# Editing a minibinder against a Pseudomonadota DNA-binding protein

Target, a DNA-binding protein from Pseudomonadota or possibly one domain of it: MQGELHSYIANNVTKGDVIPHSGGCRKIRWTLQGKGKSAGIRVIYYNQLENGVINLLLAYAKSKQENIPSHILKQIVKELDNG

Starting minibinder: EEERENEREARRIAEILASPENYRALKRALYGDSDDDVDFSAARFDRKTGKILAAAFIKNGEIYFRRVQ

Here is the predicted structure of the unmutated complex.
Amino acid sequence: MQGELHSYIANNVTKGDVIPHSGGCRKIRWTLQGKGKSAGIRVIYYNQLENGVINLLLAYAKSKQENIPSHILKQIVKELDNG
Amino acid sequence: EEERENEREARRIAEILASPENYRALKRALYGDSDDDVDFSAARFDRKTGKILAAAFIKNGEIYFRRVQ
């Protein structure tokens, strides 16, 4: 199940919605296509172009709010870069 | 060597997400002021192959690692 998600992201790096002012995060809503009607999964990832590795920052189940405020994500990215 | 670096970085991401300030902010943003703990996942994967290089899970505020090849 998660392998399908990671393969999807790897093949579609530019298809996630850009989260403005987040420091480079994108959001994808992923529903199990062809696998039935399981609850959707939301993913926020940060693409590190330099080394060809993608950081999946957050994968979580369906929530009441779809959007994380960009300043929260920007702080997380800043901690990643400074750390 | 490369495997250890990916594991270290996945752990860093999970530790940042699990910090009390970040965890509470994320939980509130996504689920409101619920008292329930929530589960998150973090991972690193290869853009070219889609292979999972390292993964970590946050469950009830605690971090769990899963070894991957």

All structures and outcomes here are computed predictions, not measurements, and real binding may differ.

## I16E + F40W

Problem: In the starting design, the first reference, binder I16 on helix 1 rests against target I76, E79 and L80, while binder F40 on strand 1 meets target L58 and Y60. What does I16E + F40W do?

Solution: Predicted affinity falls sharply, and the reference stays. The variant cannot be placed reliably on the target. Glutamate may be unwelcome among hydrophobic residues and beside the acidic target E79, or tryptophan may be too bulky; the effects cannot be separated.

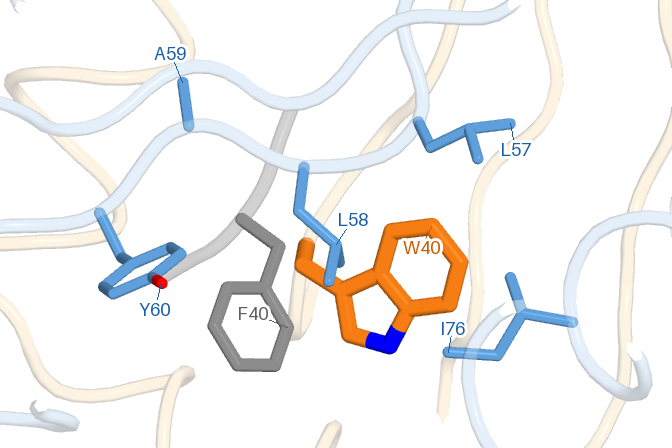
F40W near target L58 and Y60, with the old side chain in gray, the new one in orange and target residues in blue. In every panel, a dashed line is a polar contact in that particular model; a bond that most other predictions lack is treated as absent in the text.

## I52L

Problem: Binder I52 sits in a loop and touches target H6. How does I52L fare?

Solution: It comes out ahead in the prediction and becomes the reference. Leucine still touches target H6, while binder F45 loses contact with target A10. Moving the side chain's branch point may suit the loop, though the contacts show no clear cause.

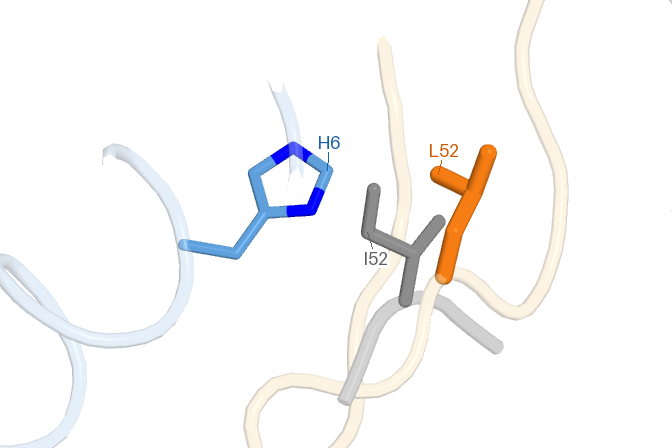
I52L beside target H6.

## S41I + F45Q

Problem: On binder strand 1, S41 pairs its backbone with target A59. Binder F45 does likewise with target I54 and lies against target H6, I9 and I54. What follows from S41I + F45Q?

Solution: Predicted affinity is about unchanged, and neither edit is kept. The backbone hydrogen bonds survive. Glutamine loses target I9 but hydrogen-bonds to the side chain and backbone of target H6, which may offset the lost hydrophobic contact.

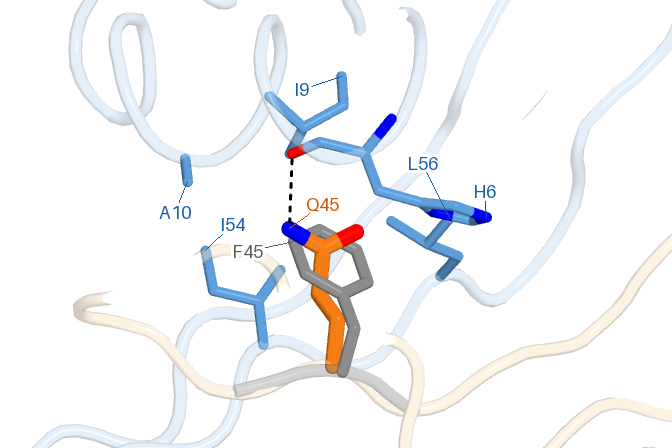
F45Q among target H6, I9, A10, I54 and L56.

## R12D + I13K

Problem: On binder helix 1, R12 hydrogen-bonds to the backbone of target G83, and binder I13 nestles against target N55, L57, I76 and L80. What happens with R12D + I13K?

Solution: The variant comes out far behind in the prediction and is dropped. Its bound position is uncertain. Burying lysine in a largely hydrophobic patch is probably costly, and aspartate may be repelled by target E79, but neither edit is isolated.

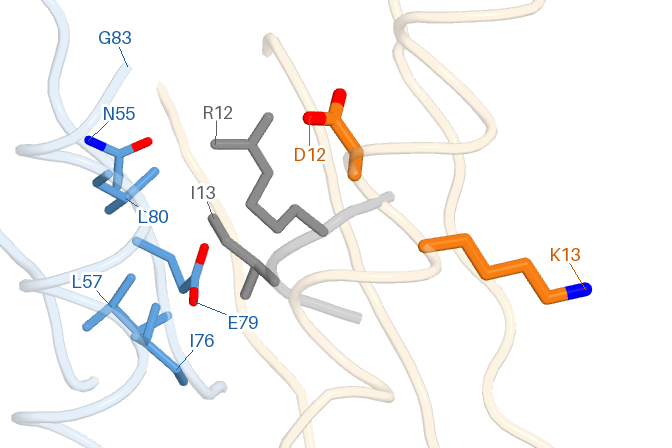
R12D + I13K laid onto the reference's pose, near target L57, I76, E79, L80 and G83.

## G50A

Problem: Binder G50, in a loop, only grazes target H6 and S7. What does adding a methyl group through G50A do?

Solution: Predicted affinity falls steeply, so glycine stays. No dependable complex emerges, and glycine's faint contacts do not explain why. In this sequence, the loop may rely on glycine's small size or backbone freedom.

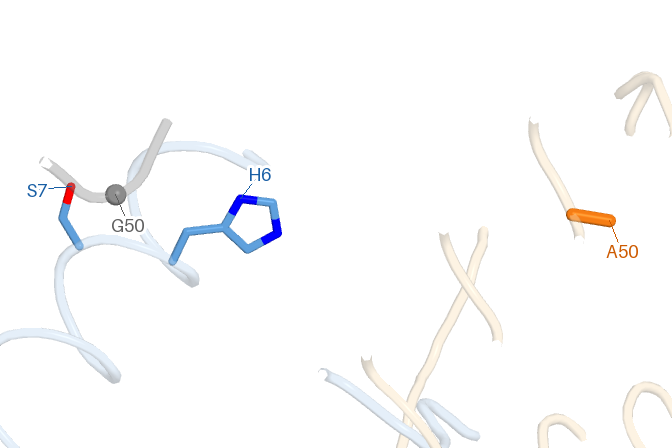
G50A superimposed on the reference's pose, beside target H6 and S7.

## L17H

Problem: Binder L17 on helix 1 leans on target L58 and I76. How does L17H compare?

Solution: It comes out behind in the prediction, and leucine is retained. Histidine keeps target I76 and hydrogen-bonds to the backbone of target L57, but loses target L58. Binder L30 gains target S63, yet binder F40 leaves target Y60, and binder Y31 and S41 lose their hydrogen bonds to target A61 and A59. A polar ring here may unsettle the neighboring interface.

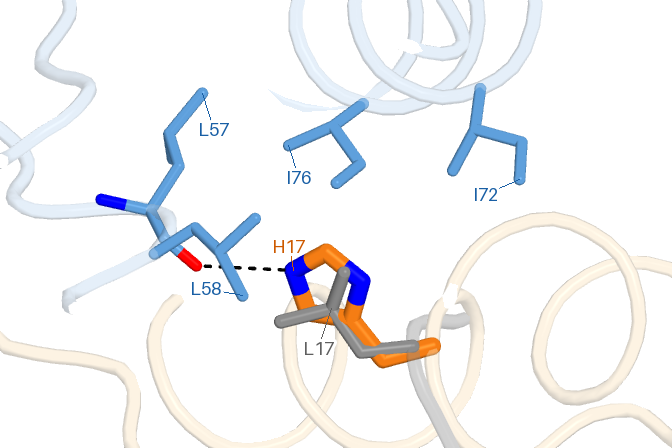
L17H with target L57, L58, I72 and I76.

## A25S

Problem: Binder A25 on helix 2 has only slight contact with target P69 and I72. Does A25S matter?

Solution: Predicted affinity holds roughly steady, and the reference stands. Serine just brushes target I72, so the position is probably too peripheral for a hydroxyl to count.

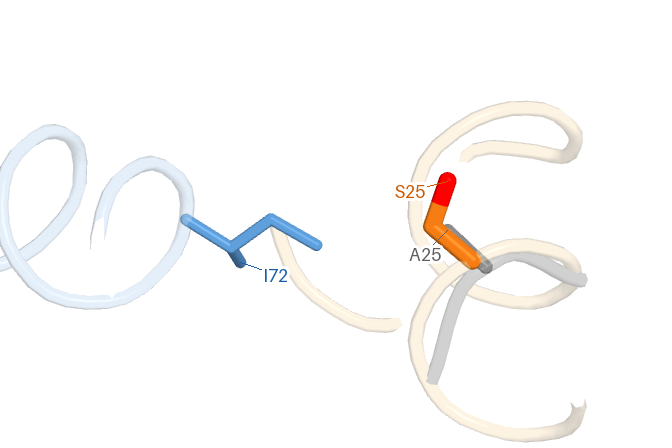
A25S next to target I72.

## A42L

Problem: Binder A42 on strand 1 scarcely reaches target L56 and L57. What comes of A42L?

Solution: Predicted affinity rises, and A42L joins I52L in the reference. Leucine settles against target L57, plausibly covering hydrophobic surface that alanine leaves open. Elsewhere, binder R47 gains target A10, binder L30 loses its backbone bond to target Q65, and binder Y31 lets go of target A61 and S63.

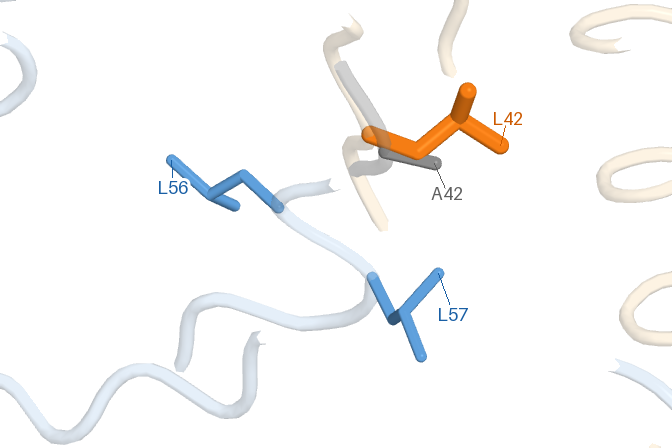
A42L alongside target L56 and L57.

## I13V + D37E + S41N

Problem: Binder I13 contacts target L57, I76 and L80, binder loop residue D37 has no lasting target contact, and binder S41 now only skims target L56 through A59. What does I13V + D37E + S41N change?

Solution: The variant comes out about level in the prediction and is not adopted. Valine loses target L57, while the other edited positions stay largely uninvolved. Binder Y31 regains target S63, and binder R47 loses target A10. These conservative edits seem to leave the main hydrophobic contacts intact.

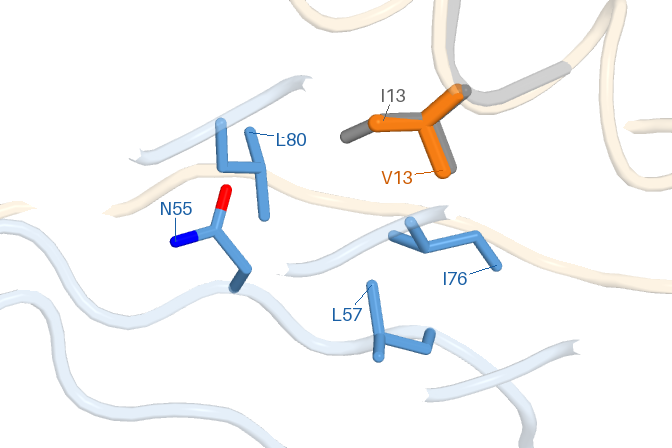
I13V amid target N55, L57, I76 and L80.

## G50A with L42 present

Problem: In the current reference, binder G50 makes no consistent contact with the target. How does G50A fare here?

Solution: It again lands far behind in the prediction and is discarded. The binder has no reliable placement, so contacts offer no explanation. An effect on the loop's own shape is possible.

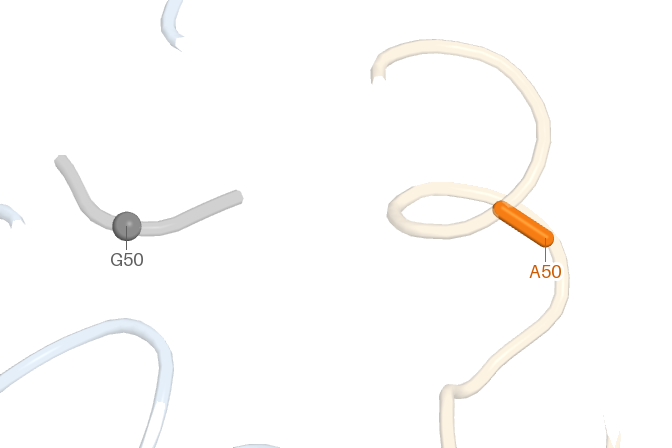
G50A laid onto the reference's pose, with no target residue close enough to draw.

## I13V

Problem: Binder I13 sits against target L57, I76 and L80. What does I13V do alone?

Solution: Predicted affinity hardly moves, and isoleucine stays. The shorter valine gives up target L57 but holds target I76 and L80. Hydrophobic character probably matters more here than exact length.

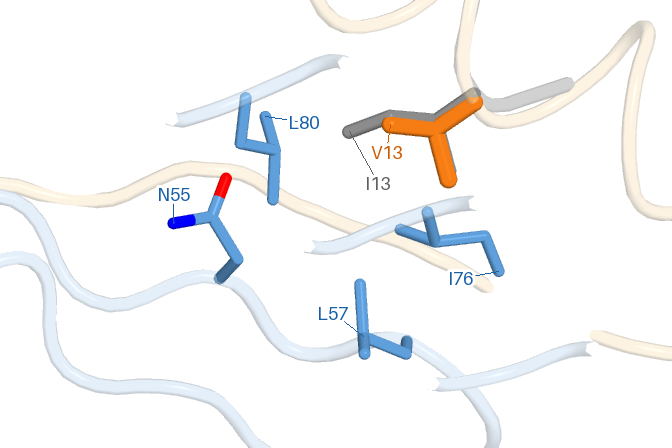
I13V facing target N55, L57, I76 and L80.

## E3R

Problem: Binder E3, early in helix 1, has no regular partner on the target. What is the effect of reversing its charge with E3R?

Solution: The prediction is about even, and the edit is set aside. Arginine also stays clear of the target, which may explain the indifference. Binder Y31 recovers target A61 and S63, and binder S41 its backbone bond to target A59, without evident benefit.

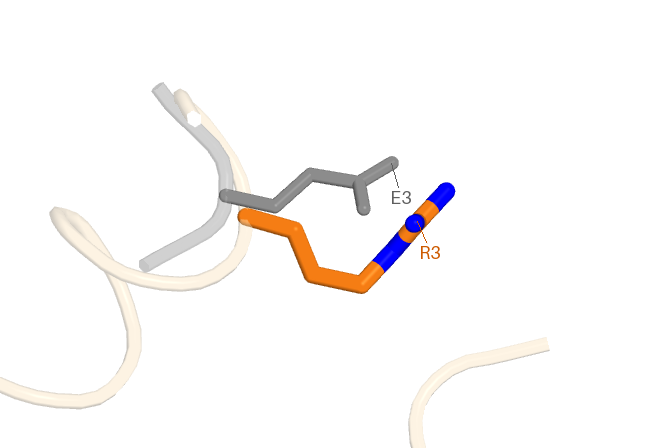
E3R, with no target residue near enough to show.

## E9A + D39P + S41N

Problem: Binder E9 on helix 1 touches target L80. Binder D39, in the loop before strand 1, has no stable target contact, and binder S41 grazes target L56 through A59. Where does E9A + D39P + S41N land?

Solution: It comes out ahead in the prediction, and all three edits enter the reference. Alanine only brushes target L80, proline and asparagine add no contact, and binder R47 loses target A10, so contacts do not explain the gain. Alanine may stabilize the helix or proline stiffen the loop, but no single edit can be credited.

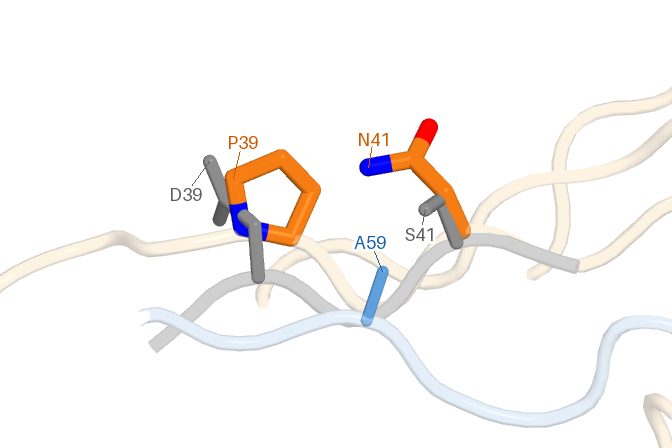
D39P and S41N with target A59.

## Y31L

Problem: Binder Y31 on helix 2 now makes only glancing contact with target Y60 and K64. What does Y31L do?

Solution: Predicted affinity stays much the same, and tyrosine remains. Leucine finds no lasting partner, while binder R47 regains target A10. The aromatic ring appears to contribute little in this reference.

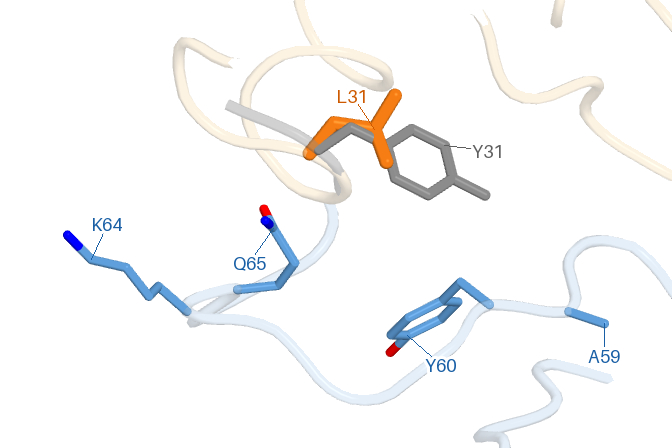
Y31L near target A59, Y60, K64 and Q65.

## R44H

Problem: Binder R44 on strand 1 hydrogen-bonds to target Q48 and N55 and lies along target V53. How does R44H perform?

Solution: Predicted affinity falls a long way, and arginine is kept. Histidine touches and hydrogen-bonds to target N55 but loses target Q48 and V53, while binder Y31 picks up target K62. Histidine likely lacks the reach and spread of hydrogen-bond donors needed to bridge these target amides.

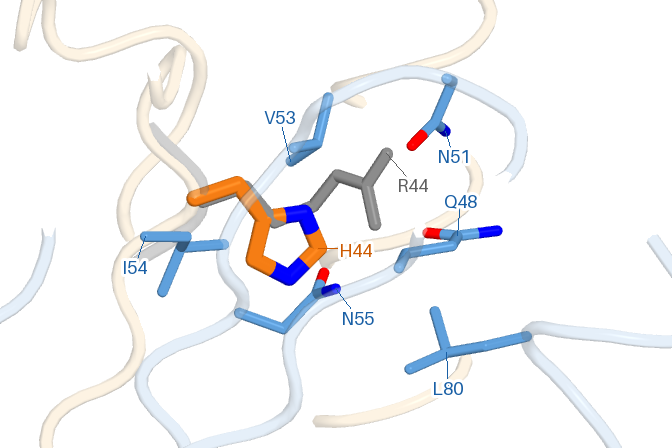
R44H among target Q48, V53 and N55.

## E3R + G50A

Problem: Neither binder E3 on helix 1 nor binder G50 in its loop consistently touches the target. What does E3R + G50A bring?

Solution: Predicted affinity rises, and both edits pass into the reference. Alanine now rests against target H6 and S7, while arginine remains away from the interface. The new contact may help, but G50A alone came out far behind twice and E3R alone was level. The reference has since acquired E9A + D39P + S41N, so the reversal could reflect that background, the pairing of edits, or both.

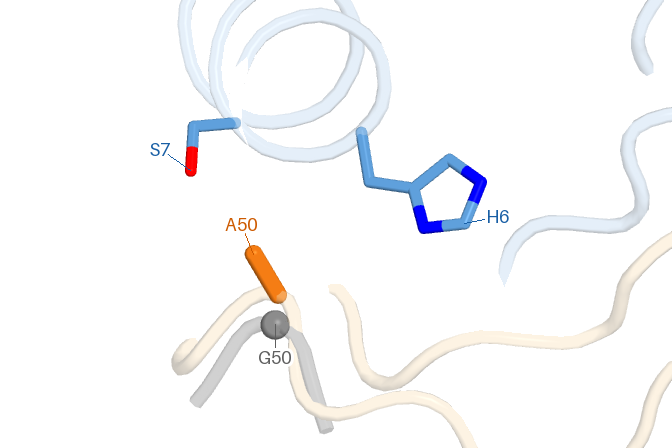
G50A beside target H6 and S7.

## L17W + L30W + F45W

Problem: Binder L17 touches target I76. Binder L30 on helix 2 meets target Y60 and I68 and shares a backbone bond with target K64, while binder F45 contacts target H6, I9 and I54. What results from L17W + L30W + F45W?

Solution: The variant comes out far behind in the prediction, leaving the reference unchanged. Binder W17 adds target L58, I72 and L73 and a hydrogen bond to the target L57 backbone. Binder W45 adds target L56 and a bond to the target H6 backbone, while binder W30 trades target I68 and K64 for L58.

Elsewhere, binder L26 shifts from target I72 to L58 and binder R47 gains target A10, but binder A29 loses target P69 and binder A50 loses target H6. The large rings may displace their neighbors, though no one edit can be blamed.

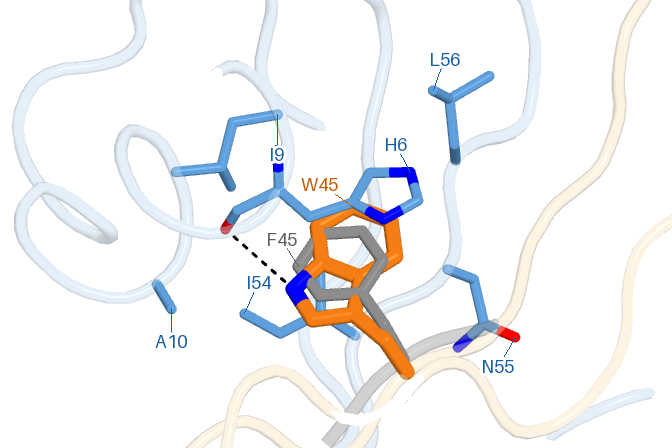
F45W surrounded by target H6, I9, A10, I54 and L56.

## E3R + E9A + D39P + S41N + A42L + G50A + I52L

The best design overall carries these edits and comes out far ahead of the start in the prediction, with a confidently modelled interface.

Its sequence: EERRENERAARRIAEILASPENYRALKRALYGDSDDDVPFNLARFDRKTAKLLAAAFIKNGEIYFRRVQ

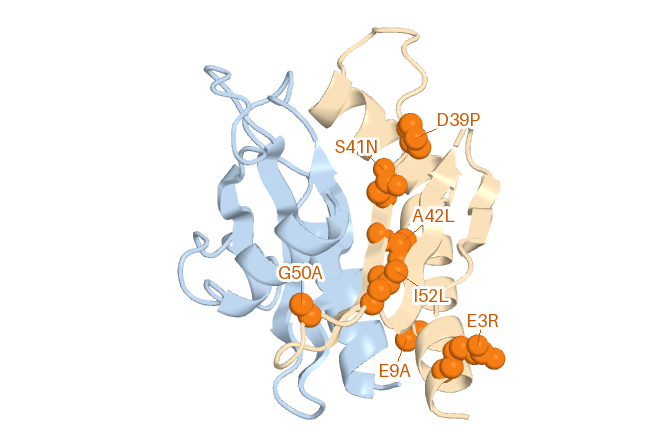
The whole final complex, with the target in pale blue, the binder in pale orange and side chains that differ from the start as orange spheres.

## What does this target want from a binder?

The predictions favor backbone pairing along a target strand, with binder A43 and F45 bonded to target L56 and I54, and binder R47 continuing onto target G52. Along this stretch they favor leucine at binder position 42 against target L57, and a long hydrogen-bond donor, arginine, at binder position 44 for target Q48 and N55. Binder position 45 holds phenylalanine against target H6, I9 and I54, although glutamine is tolerated alongside S41I.

On the helices, the predictions favor medium-sized hydrophobic side chains. Binder I13, I16 and L17 gather around target I76, with valine also acceptable at position 13. Binder L26 and L30 cover target Y60, I68, P69 and I72. In the binder loop near target H6, leucine is preferred to isoleucine at position 52, while alanine at position 50 depends on the rest of the sequence.

The predictions disfavor histidine at binder positions 17 and 44. Judging from combined edits, they also argue against introducing charges into the hydrophobic face of helix 1 or crowding the interface with tryptophans, even when those add contacts.